Engineer: The target is the TipAS antibiotic-recognition domain-containing protein from Corynebacterium.

Target sequence: MDAMKKYLGEDMPAYQEEEAEQRWGDTPEWAQSQKKLAHMGEGDFKRLQEEQDALAADLIAARDSGVDPGSEEAEALVERHRASIAQWYEVTPARQLILARMYVDDARFHEAYGGAQDYLLELVTAHAAAEGVDVGNPQWD

Starting minibinder sequence: MPSPTAIALFLWSVRRAVRAFLELRDRRRSDGSDGDGDSDEELIRELRELLRDLRRFVREHPNPAFDLLYRQVLSVVRPFFEEFLA

Here is the predicted structure of the unmutated complex.
């Protein structure tokens, strides 16, 4: 606690599980989140980092090998990307498209994808179109 | 409802915070802590800013999954600060 304030600032209060449980505890969303998230530790976060790095590497390899958008291999990569976000927030094909466009537009995401963010956008666009999304005007809601 | 930008930045910040923490921890495990003090201070500063950004997102965008994810990031980081940086 004191070390947290020393290094992270005087206004960094400790997260209180009781407050979150009081606020959310009766909701189905909290129960689902507890099941997925409450047991995550350092090893779980390391595994998630490794999964992100592997996805980026596989996207680069698929791009360099000429894997076509809409193919079985490309659709599997799109599903891995969707699943990596779905544990935090519901991801529809339209939402996935909006996010993929943002990865291209914001340089903070370029390192995370090793330069493959444009290719990911191609794959996600093909998937969204196949799912019936108006790719010229995707709706977040 | 969080905007698409807020969601993307929140998840990016979690990933970056965890990566910075893991790097700092690995430096402390290998041959003591004083070999690259300037690099450690930079990682601590980055981690500090990222955790403050995460807290702000959670307060501004009430959501049970974001609250839990932030809690779990802190639960991983807190023992390190209390044990090795105190």

Every structure and binding outcome discussed here is a computational prediction, not a measurement.

The first mutant combines binder edits L9R, V18Q and F81S. In helix 1, L9 touches target R108 and F109, and V18 touches target F45. In helix 3, F81 lies against target M4, Y7 and L8. Do these edits reduce predicted binding?

Analyst: Yes, severely, and the mutant has no reliable modelled position on the target. Each edit turns a hydrophobic contact polar, which probably costs packing, though their shares cannot be separated.

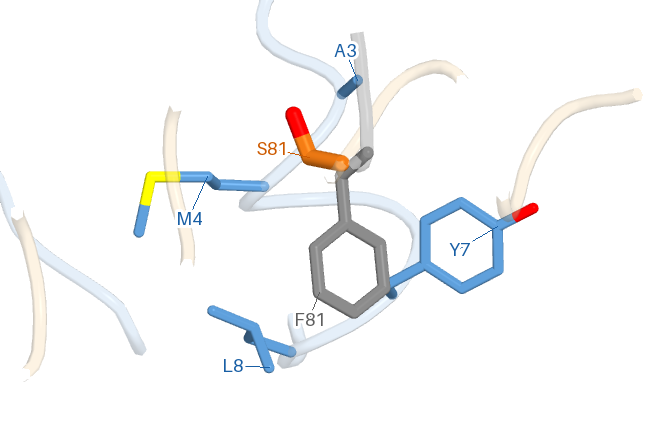
F81S beside target A3, M4, Y7 and L8, with the old side chain gray, the new one orange and target residues blue. Each close-up shows one of several predicted models, with close polar atoms joined by dashes; the text goes by what most predictions agree on, which may be fewer bonds.

Engineer: Next come L51Y, P62A and L69I. Binder L51 in helix 2 meets target L8, loop residue P62 meets target W24, and L69 in helix 3 meets target F45 and W88. Is predicted binding preserved, improved or reduced?

Analyst: Reduced. Y51 and A62 keep their partners, while I69 trades target F45 for L37. Binder R55 also shifts its salt bridge from target D11 to E10. Isoleucine's shape may fit less well, but no single edit can be blamed.

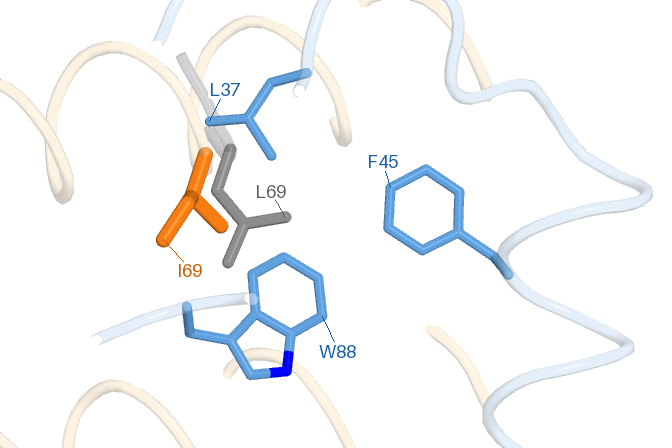
L69I with target L37, F45 and W88.

Engineer: Binder I7, early in helix 1, rests against target Y89 and W140. Is the I7V mutant predicted to bind less well than the starting design?

Analyst: No, it is predicted to bind better and becomes the running best. Valine keeps both aromatic partners. Binder P2 gains a backbone hydrogen bond to target W140, and binder A8 and L11 reach target M102 and I85, respectively. The smaller side chain may let the helix settle closer.

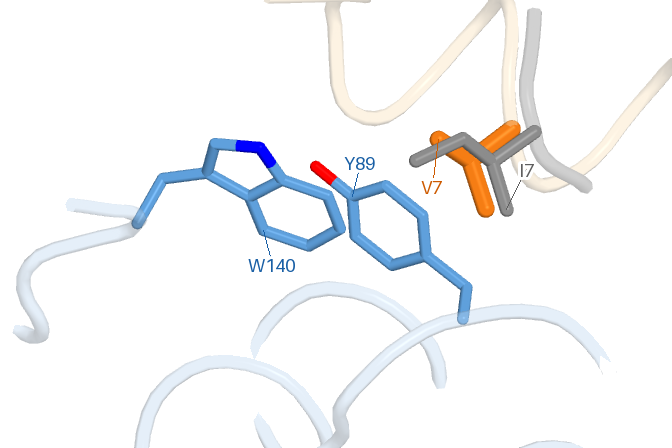
I7V with target Y89 and W140.

Engineer: Now R15P, R19S and L68I. In helix 1, binder R15 and R19 both hydrogen-bond to target Q49 and form salt bridges with D53. L68 in helix 3 contacts target W30, S33, Q34 and L37. Do these edits weaken predicted binding?

Analyst: Yes, they weaken it. I68 keeps its neighbours, and P15 and S19 still touch target Q49, but both salt bridges go, with binder R16 pairing with D53 instead. The lost charges may matter, as may a proline that disrupts the helix's hydrogen bonding.

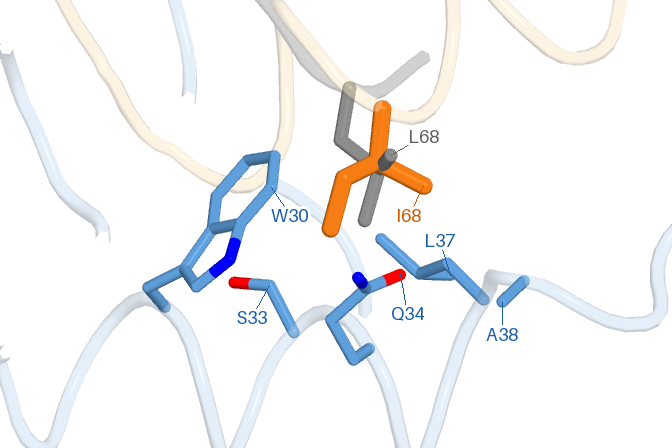
L68I with target W30, S33, Q34, L37 and A38.

Engineer: Binder V76 in helix 3 sits against target G41, E42 and F45. Is predicted binding preserved, improved or reduced following V76W?

Analyst: Greatly reduced. Tryptophan touches the same residues, but binder R29 loses its salt bridge to target E42, and binder L11 loses target I85. Helix 3 lies close to the target's backbone here, so the large ring probably pushes the surfaces apart.

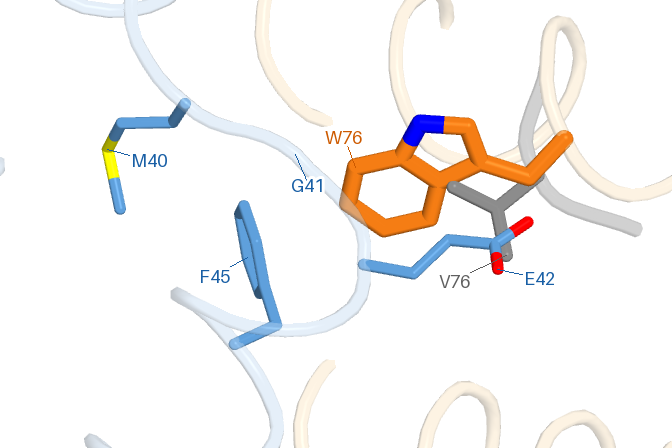
V76W with target M40, G41, E42 and F45.

Engineer: Take R29L, R52Y and L69F. Binder R29 in helix 1 pairs with target E42, R52 in helix 2 touches target M12, and L69 touches target F45 and W88. Is this mutant expected to bind less well than the running best?

Analyst: Yes, less well in the prediction. L29 has no lasting target contact, Y52 adds target P13, and F69 keeps the same partners. The missing salt bridge or the changed shape at binder position 69 could be responsible.

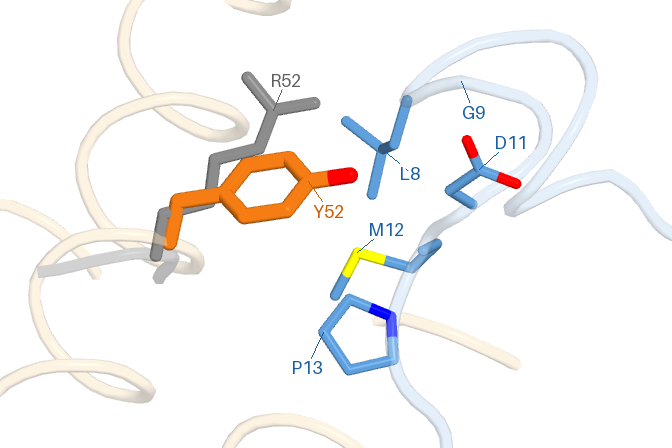
R52Y with target L8, G9, D11, M12 and P13.

Engineer: Binder S75 in helix 3 only grazes target M40. Does S75R reduce predicted binding?

Analyst: No, predicted binding holds, and the running best stays. Arginine forms a salt bridge with target E17, but such pairs often add little when water competes for both charges.

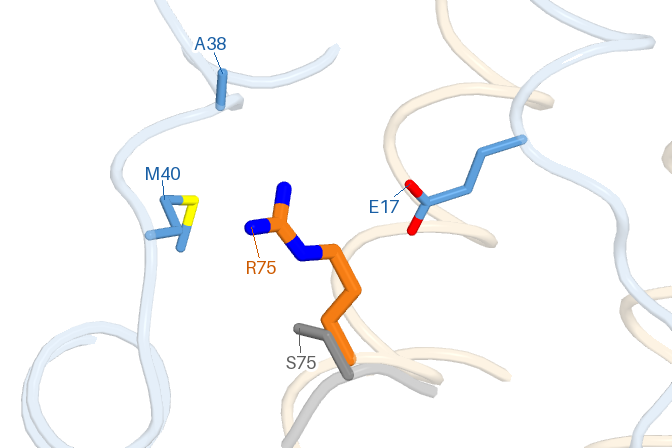
S75R with target E17, A38 and M40.

Engineer: Binder D67 in helix 3 hydrogen-bonds to target Y15 and lies against both Y15 and W24. Is predicted binding preserved, improved or reduced after D67T?

Analyst: Improved, so D67T joins I7V in the running best. Threonine keeps target W24 and gives up Y15, while binder P62 gains target R23 and binder L69 gains target L37. A neutral side chain may be easier to bury beside these rings than a carboxylate, even at the price of a hydrogen bond.

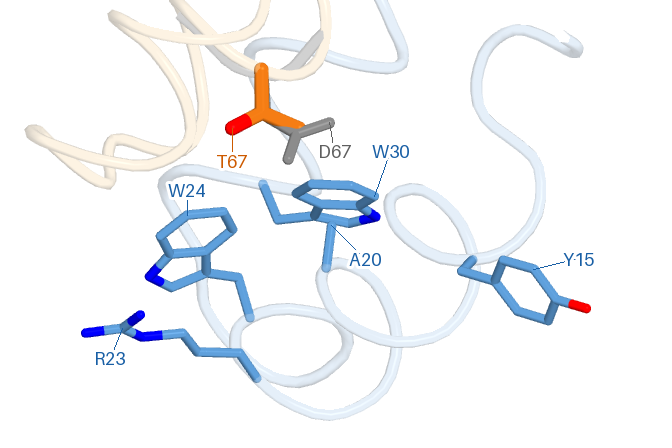
D67T with target Y15, A20, R23, W24 and W30.

Engineer: On this background, binder V76 still meets target G41, E42 and F45. Is V76W predicted to bind less well than the running best?

Analyst: Yes, far less well in the model. Tryptophan retains those neighbours, but binder Q72 and V73 lose target F45, and binder L69 loses target L37. That fits a bulky ring lifting helix 3.

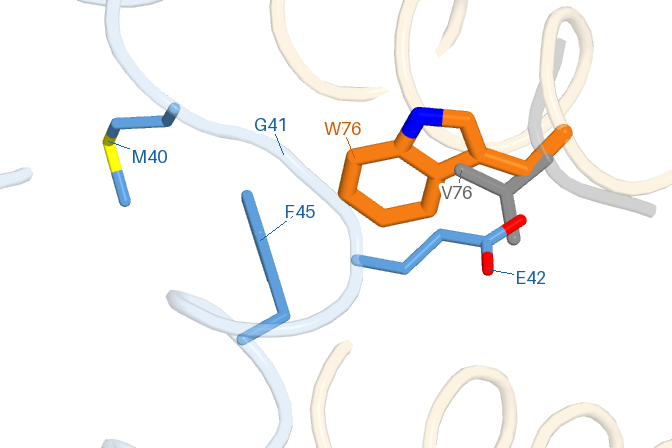
V76W with target M40, G41, E42 and F45.

Engineer: Suppose V76W comes with R15N and V18I. Binder V76 has those same partners, R15 touches target A112 and makes a backbone hydrogen bond with Q49, and V18 touches target F45 and Q49. Does the combination reduce predicted binding?

Analyst: Yes, sharply. N15 hydrogen-bonds to target Q49 but loses A112, while I18 and W76 keep their partners. Binder L69 and V73 lose the same contacts as before. V76W alone is enough for a large drop, so this says little about the other edits.

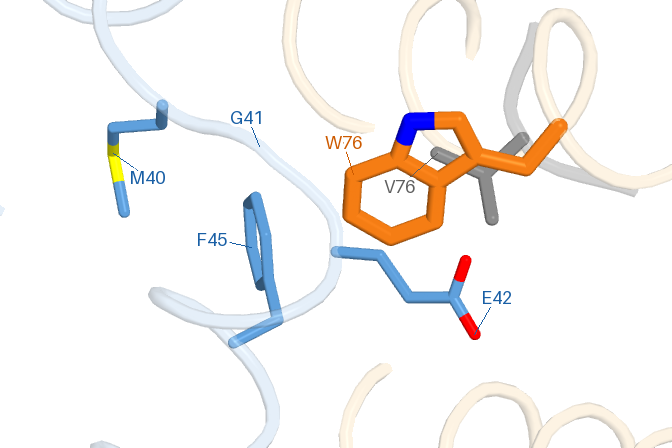
V76W with target M40, G41, E42 and F45.

Engineer: Binder L74 in helix 3 contacts target M12. Is predicted binding preserved, improved or reduced with L74Y?

Analyst: Preserved, and the edit is not carried forward. Tyrosine reaches target L8 and D11 instead, and binder R48 moves its hydrogen bond from the backbone of target Y7 to that of K6. This region seems able to rearrange around a ring without net gain.

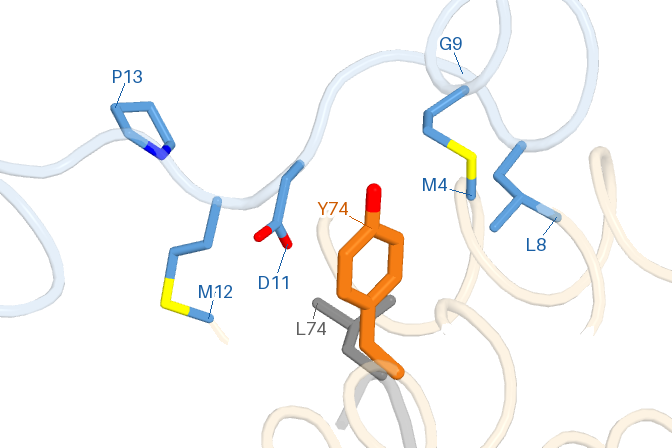
L74Y with target M4, L8, G9, D11, M12 and P13.

Engineer: Next are V58L, N63Y and S75R. Binder V58 in helix 2 and S75 have no consistent target contact, and loop residue N63 only brushes target W24, W88 and Y89. Is this mutant expected to bind less well than the running best?

Analyst: No, it is expected to bind better, and all three edits are carried forward. Y63 settles against target Y89, R75 pairs with target E17, and L58 stays off the interface. Since S75R alone made little difference earlier, the new aromatic contact is a plausible cause, though L58 might help within the binder. Neither is tested alone.

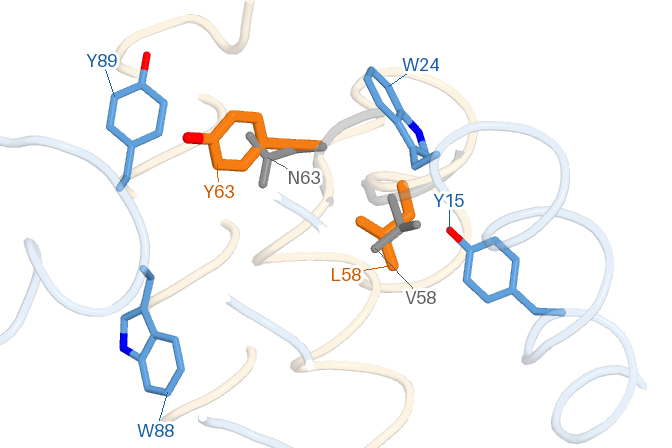
N63Y and V58L with target Y15, W24, W88 and Y89.

Engineer: Consider L9Q, P62Y and Y70M. Binder L9 lies against target R108 and F109, P62 meets target W24, and Y70 in helix 3 skims target M12. Do these edits lower predicted binding?

Analyst: Yes, by a large margin. Q9 loses target F109 and hardly reaches R108, while Y62 and M70 keep their previous contacts. As with L9R, a polar residue may suit this spot poorly, but losing the proline could also unsettle the loop.

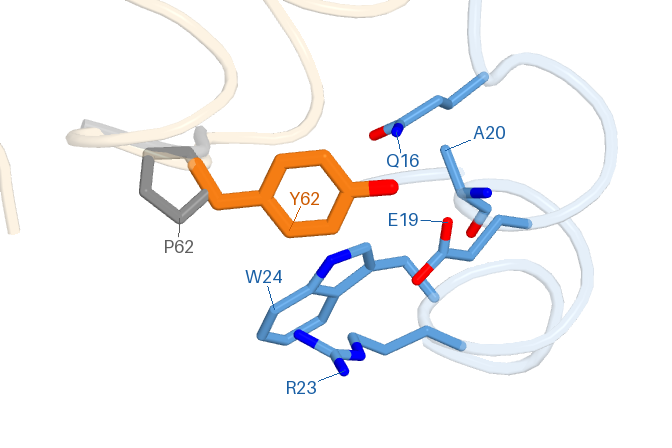
P62Y with target Q16, E19, A20, R23 and W24.

Engineer: Now T5E, L22F and Q72A. In helix 1, binder T5 touches target M102 and L22 touches target K46. Q72 in helix 3 contacts target L37, A38 and F45 and hydrogen-bonds to the backbone of L37 and M40. Is predicted binding preserved, improved or reduced?

Analyst: Preserved, so the running best stands. E5 keeps target M102, F22 adds target E42 and F45, and A72 retains only F45. Either the glutamine's hydrogen bonds contribute little or the other edits offset their loss.

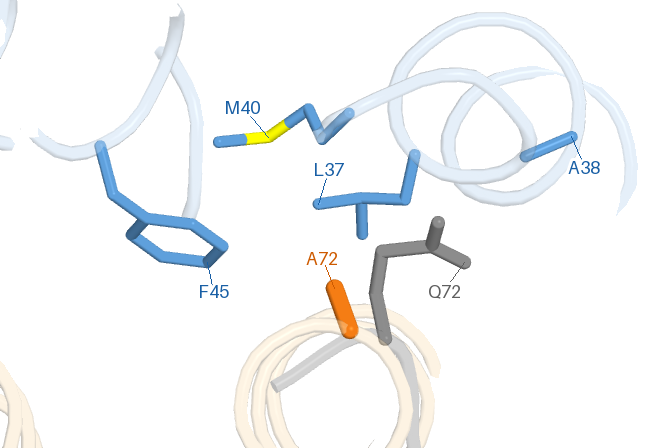
Q72A with target L37, A38, M40 and F45.

Engineer: What about L51S, Y63V and F81H? Binder L51 lightly touches target L8 and M12, Y63 meets target Y89, and F81 covers target A3, M4, Y7 and L8. Is the mutant predicted to bind less well than the running best?

Analyst: Yes, the predicted binding is much weaker. S51 and H81 hydrogen-bond to the backbone of target L8 and A3, respectively, but H81 loses target M4 and L8, and V63 scarcely reaches Y89. The new bonds apparently cannot replace the hydrophobic packing, though no edit is isolated.

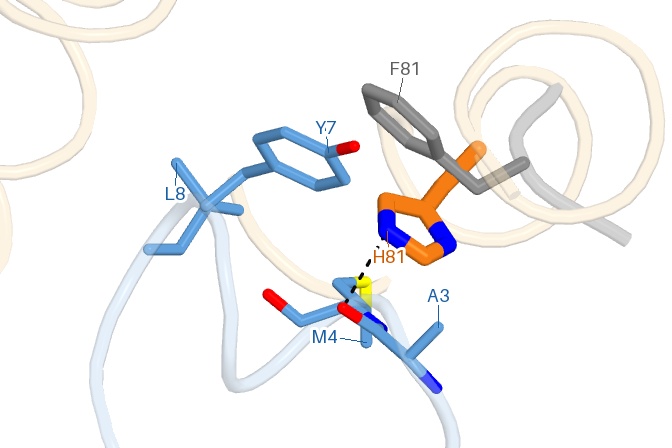
F81H with target A3, M4, Y7 and L8.

Engineer: Binder L22 contacts target K46. Does L22F by itself reduce predicted binding?

Analyst: No, it holds in the prediction, and the running best keeps leucine. The ring again adds target E42 and F45, but binder R15 and R19 lose their hydrogen bonds to target Q49. These changes may cancel.

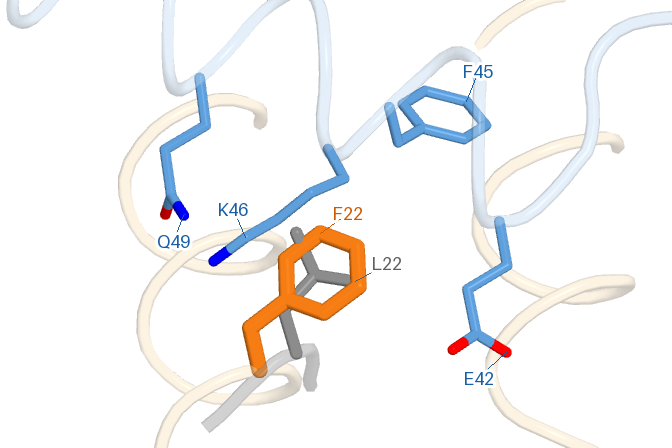
L22F with target E42, F45, K46 and Q49.

Engineer: In the current running best, binder V76 again sits against target G41, E42 and F45. Is predicted binding preserved, improved or reduced by V76W here?

Analyst: Reduced, though less drastically than before. W76 no longer touches target G41, binder F21 loses target E42, and binder L69 loses target L37. Crowding remains the likely reason, although the contacts don't explain the milder penalty.

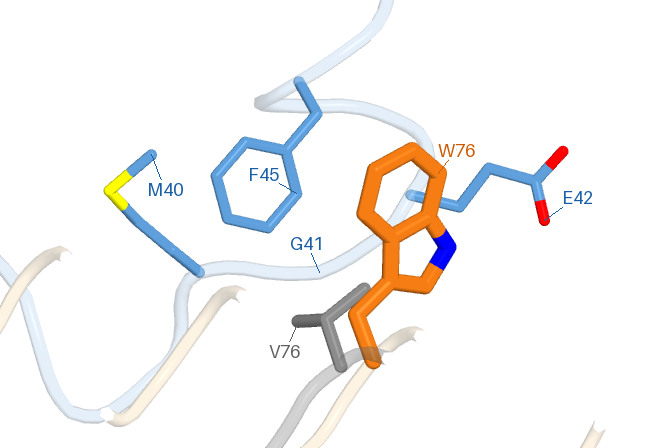
V76W with target M40, G41, E42 and F45.

Engineer: Take P4M, R52E and F81M. Binder P4 in helix 1 touches target I98 and W140, R52 has no lasting target contact, and F81 covers target A3, M4, Y7 and L8. Is this mutant expected to bind less well than the running best?

Analyst: Yes, it is expected to bind far less well. Binder M4 adds target M102 and E52 makes no steady contact, while M81 loses target A3 and Y7. Binder P2 also loses its hydrogen bond to target W140. Methionine may be a poor substitute for the flat ring of F81, but the other edits could contribute.

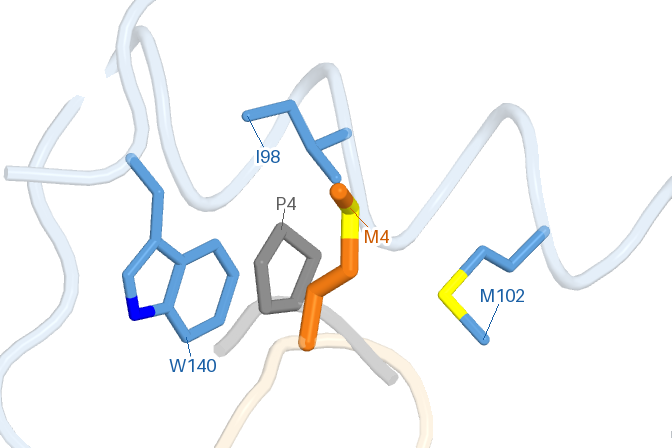
P4M with target I98, M102 and W140.

Engineer: Binder L69 nestles among target L37, F45 and W88. Does L69Y reduce predicted binding?

Analyst: Yes, it reduces it. Tyrosine keeps those partners and adds target M40, yet binder R15 loses its salt bridge to target D53, and binder L9 loses target R108. The mutants with isoleucine or phenylalanine here also fared worse, albeit with other edits, so this pocket may favor leucine's particular shape.

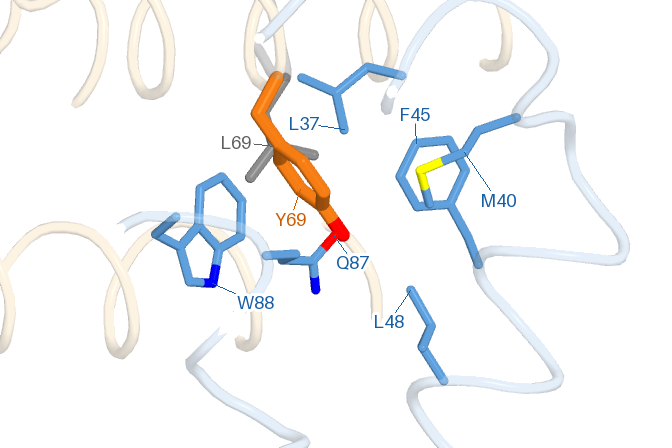
L69Y with target L37, M40, F45, L48, Q87 and W88.

Engineer: Which design is best overall?

Analyst: The one carrying I7V, V58L, N63Y, D67T and S75R. It is predicted to bind far better than the start, with a confidently modelled interface.

Its sequence is: MPSPTAVALFLWSVRRAVRAFLELRDRRRSDGSDGDGDSDEELIRELRELLRDLRRFLREHPYPAFTLLYRQVLRVVRPFFEEFLA

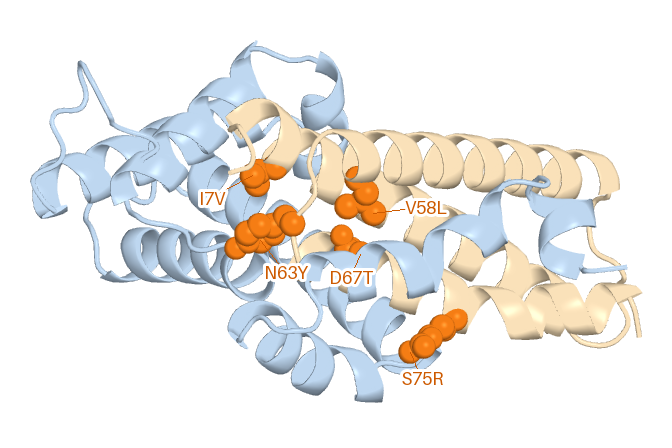
The final complex, with the target pale blue, the binder pale orange and side chains that differ from the start as orange spheres.

Engineer: What does this target want from a binder?

Analyst: The predictions favor closely fitted hydrophobic side chains. The clearest evidence comes from single edits in the binder: valine at 7 against target Y89 and W140, neutral threonine at 67 near target A20 and W24, leucine at 69 among target L37, F45 and W88, and compact valine at 76 against target G41, E42 and F45.

Combined edits suggest, less firmly, keeping binder L9 on target F109, Y63 on target Y89, and F81 across the target's N-terminal helix. They also favor binder arginines at 15 and 19 facing target Q49 and D53, and at 29 facing target E42. Binder positions 22, 74 and 75 appear more tolerant.

The predictions argue against tryptophan at binder position 76 and tyrosine at 69, and probably against polar residues at 9 or 81 and proline in the middle of helix 1. Extra contacts alone are a poor guide, because a larger side chain can gain neighbours while loosening the interface elsewhere.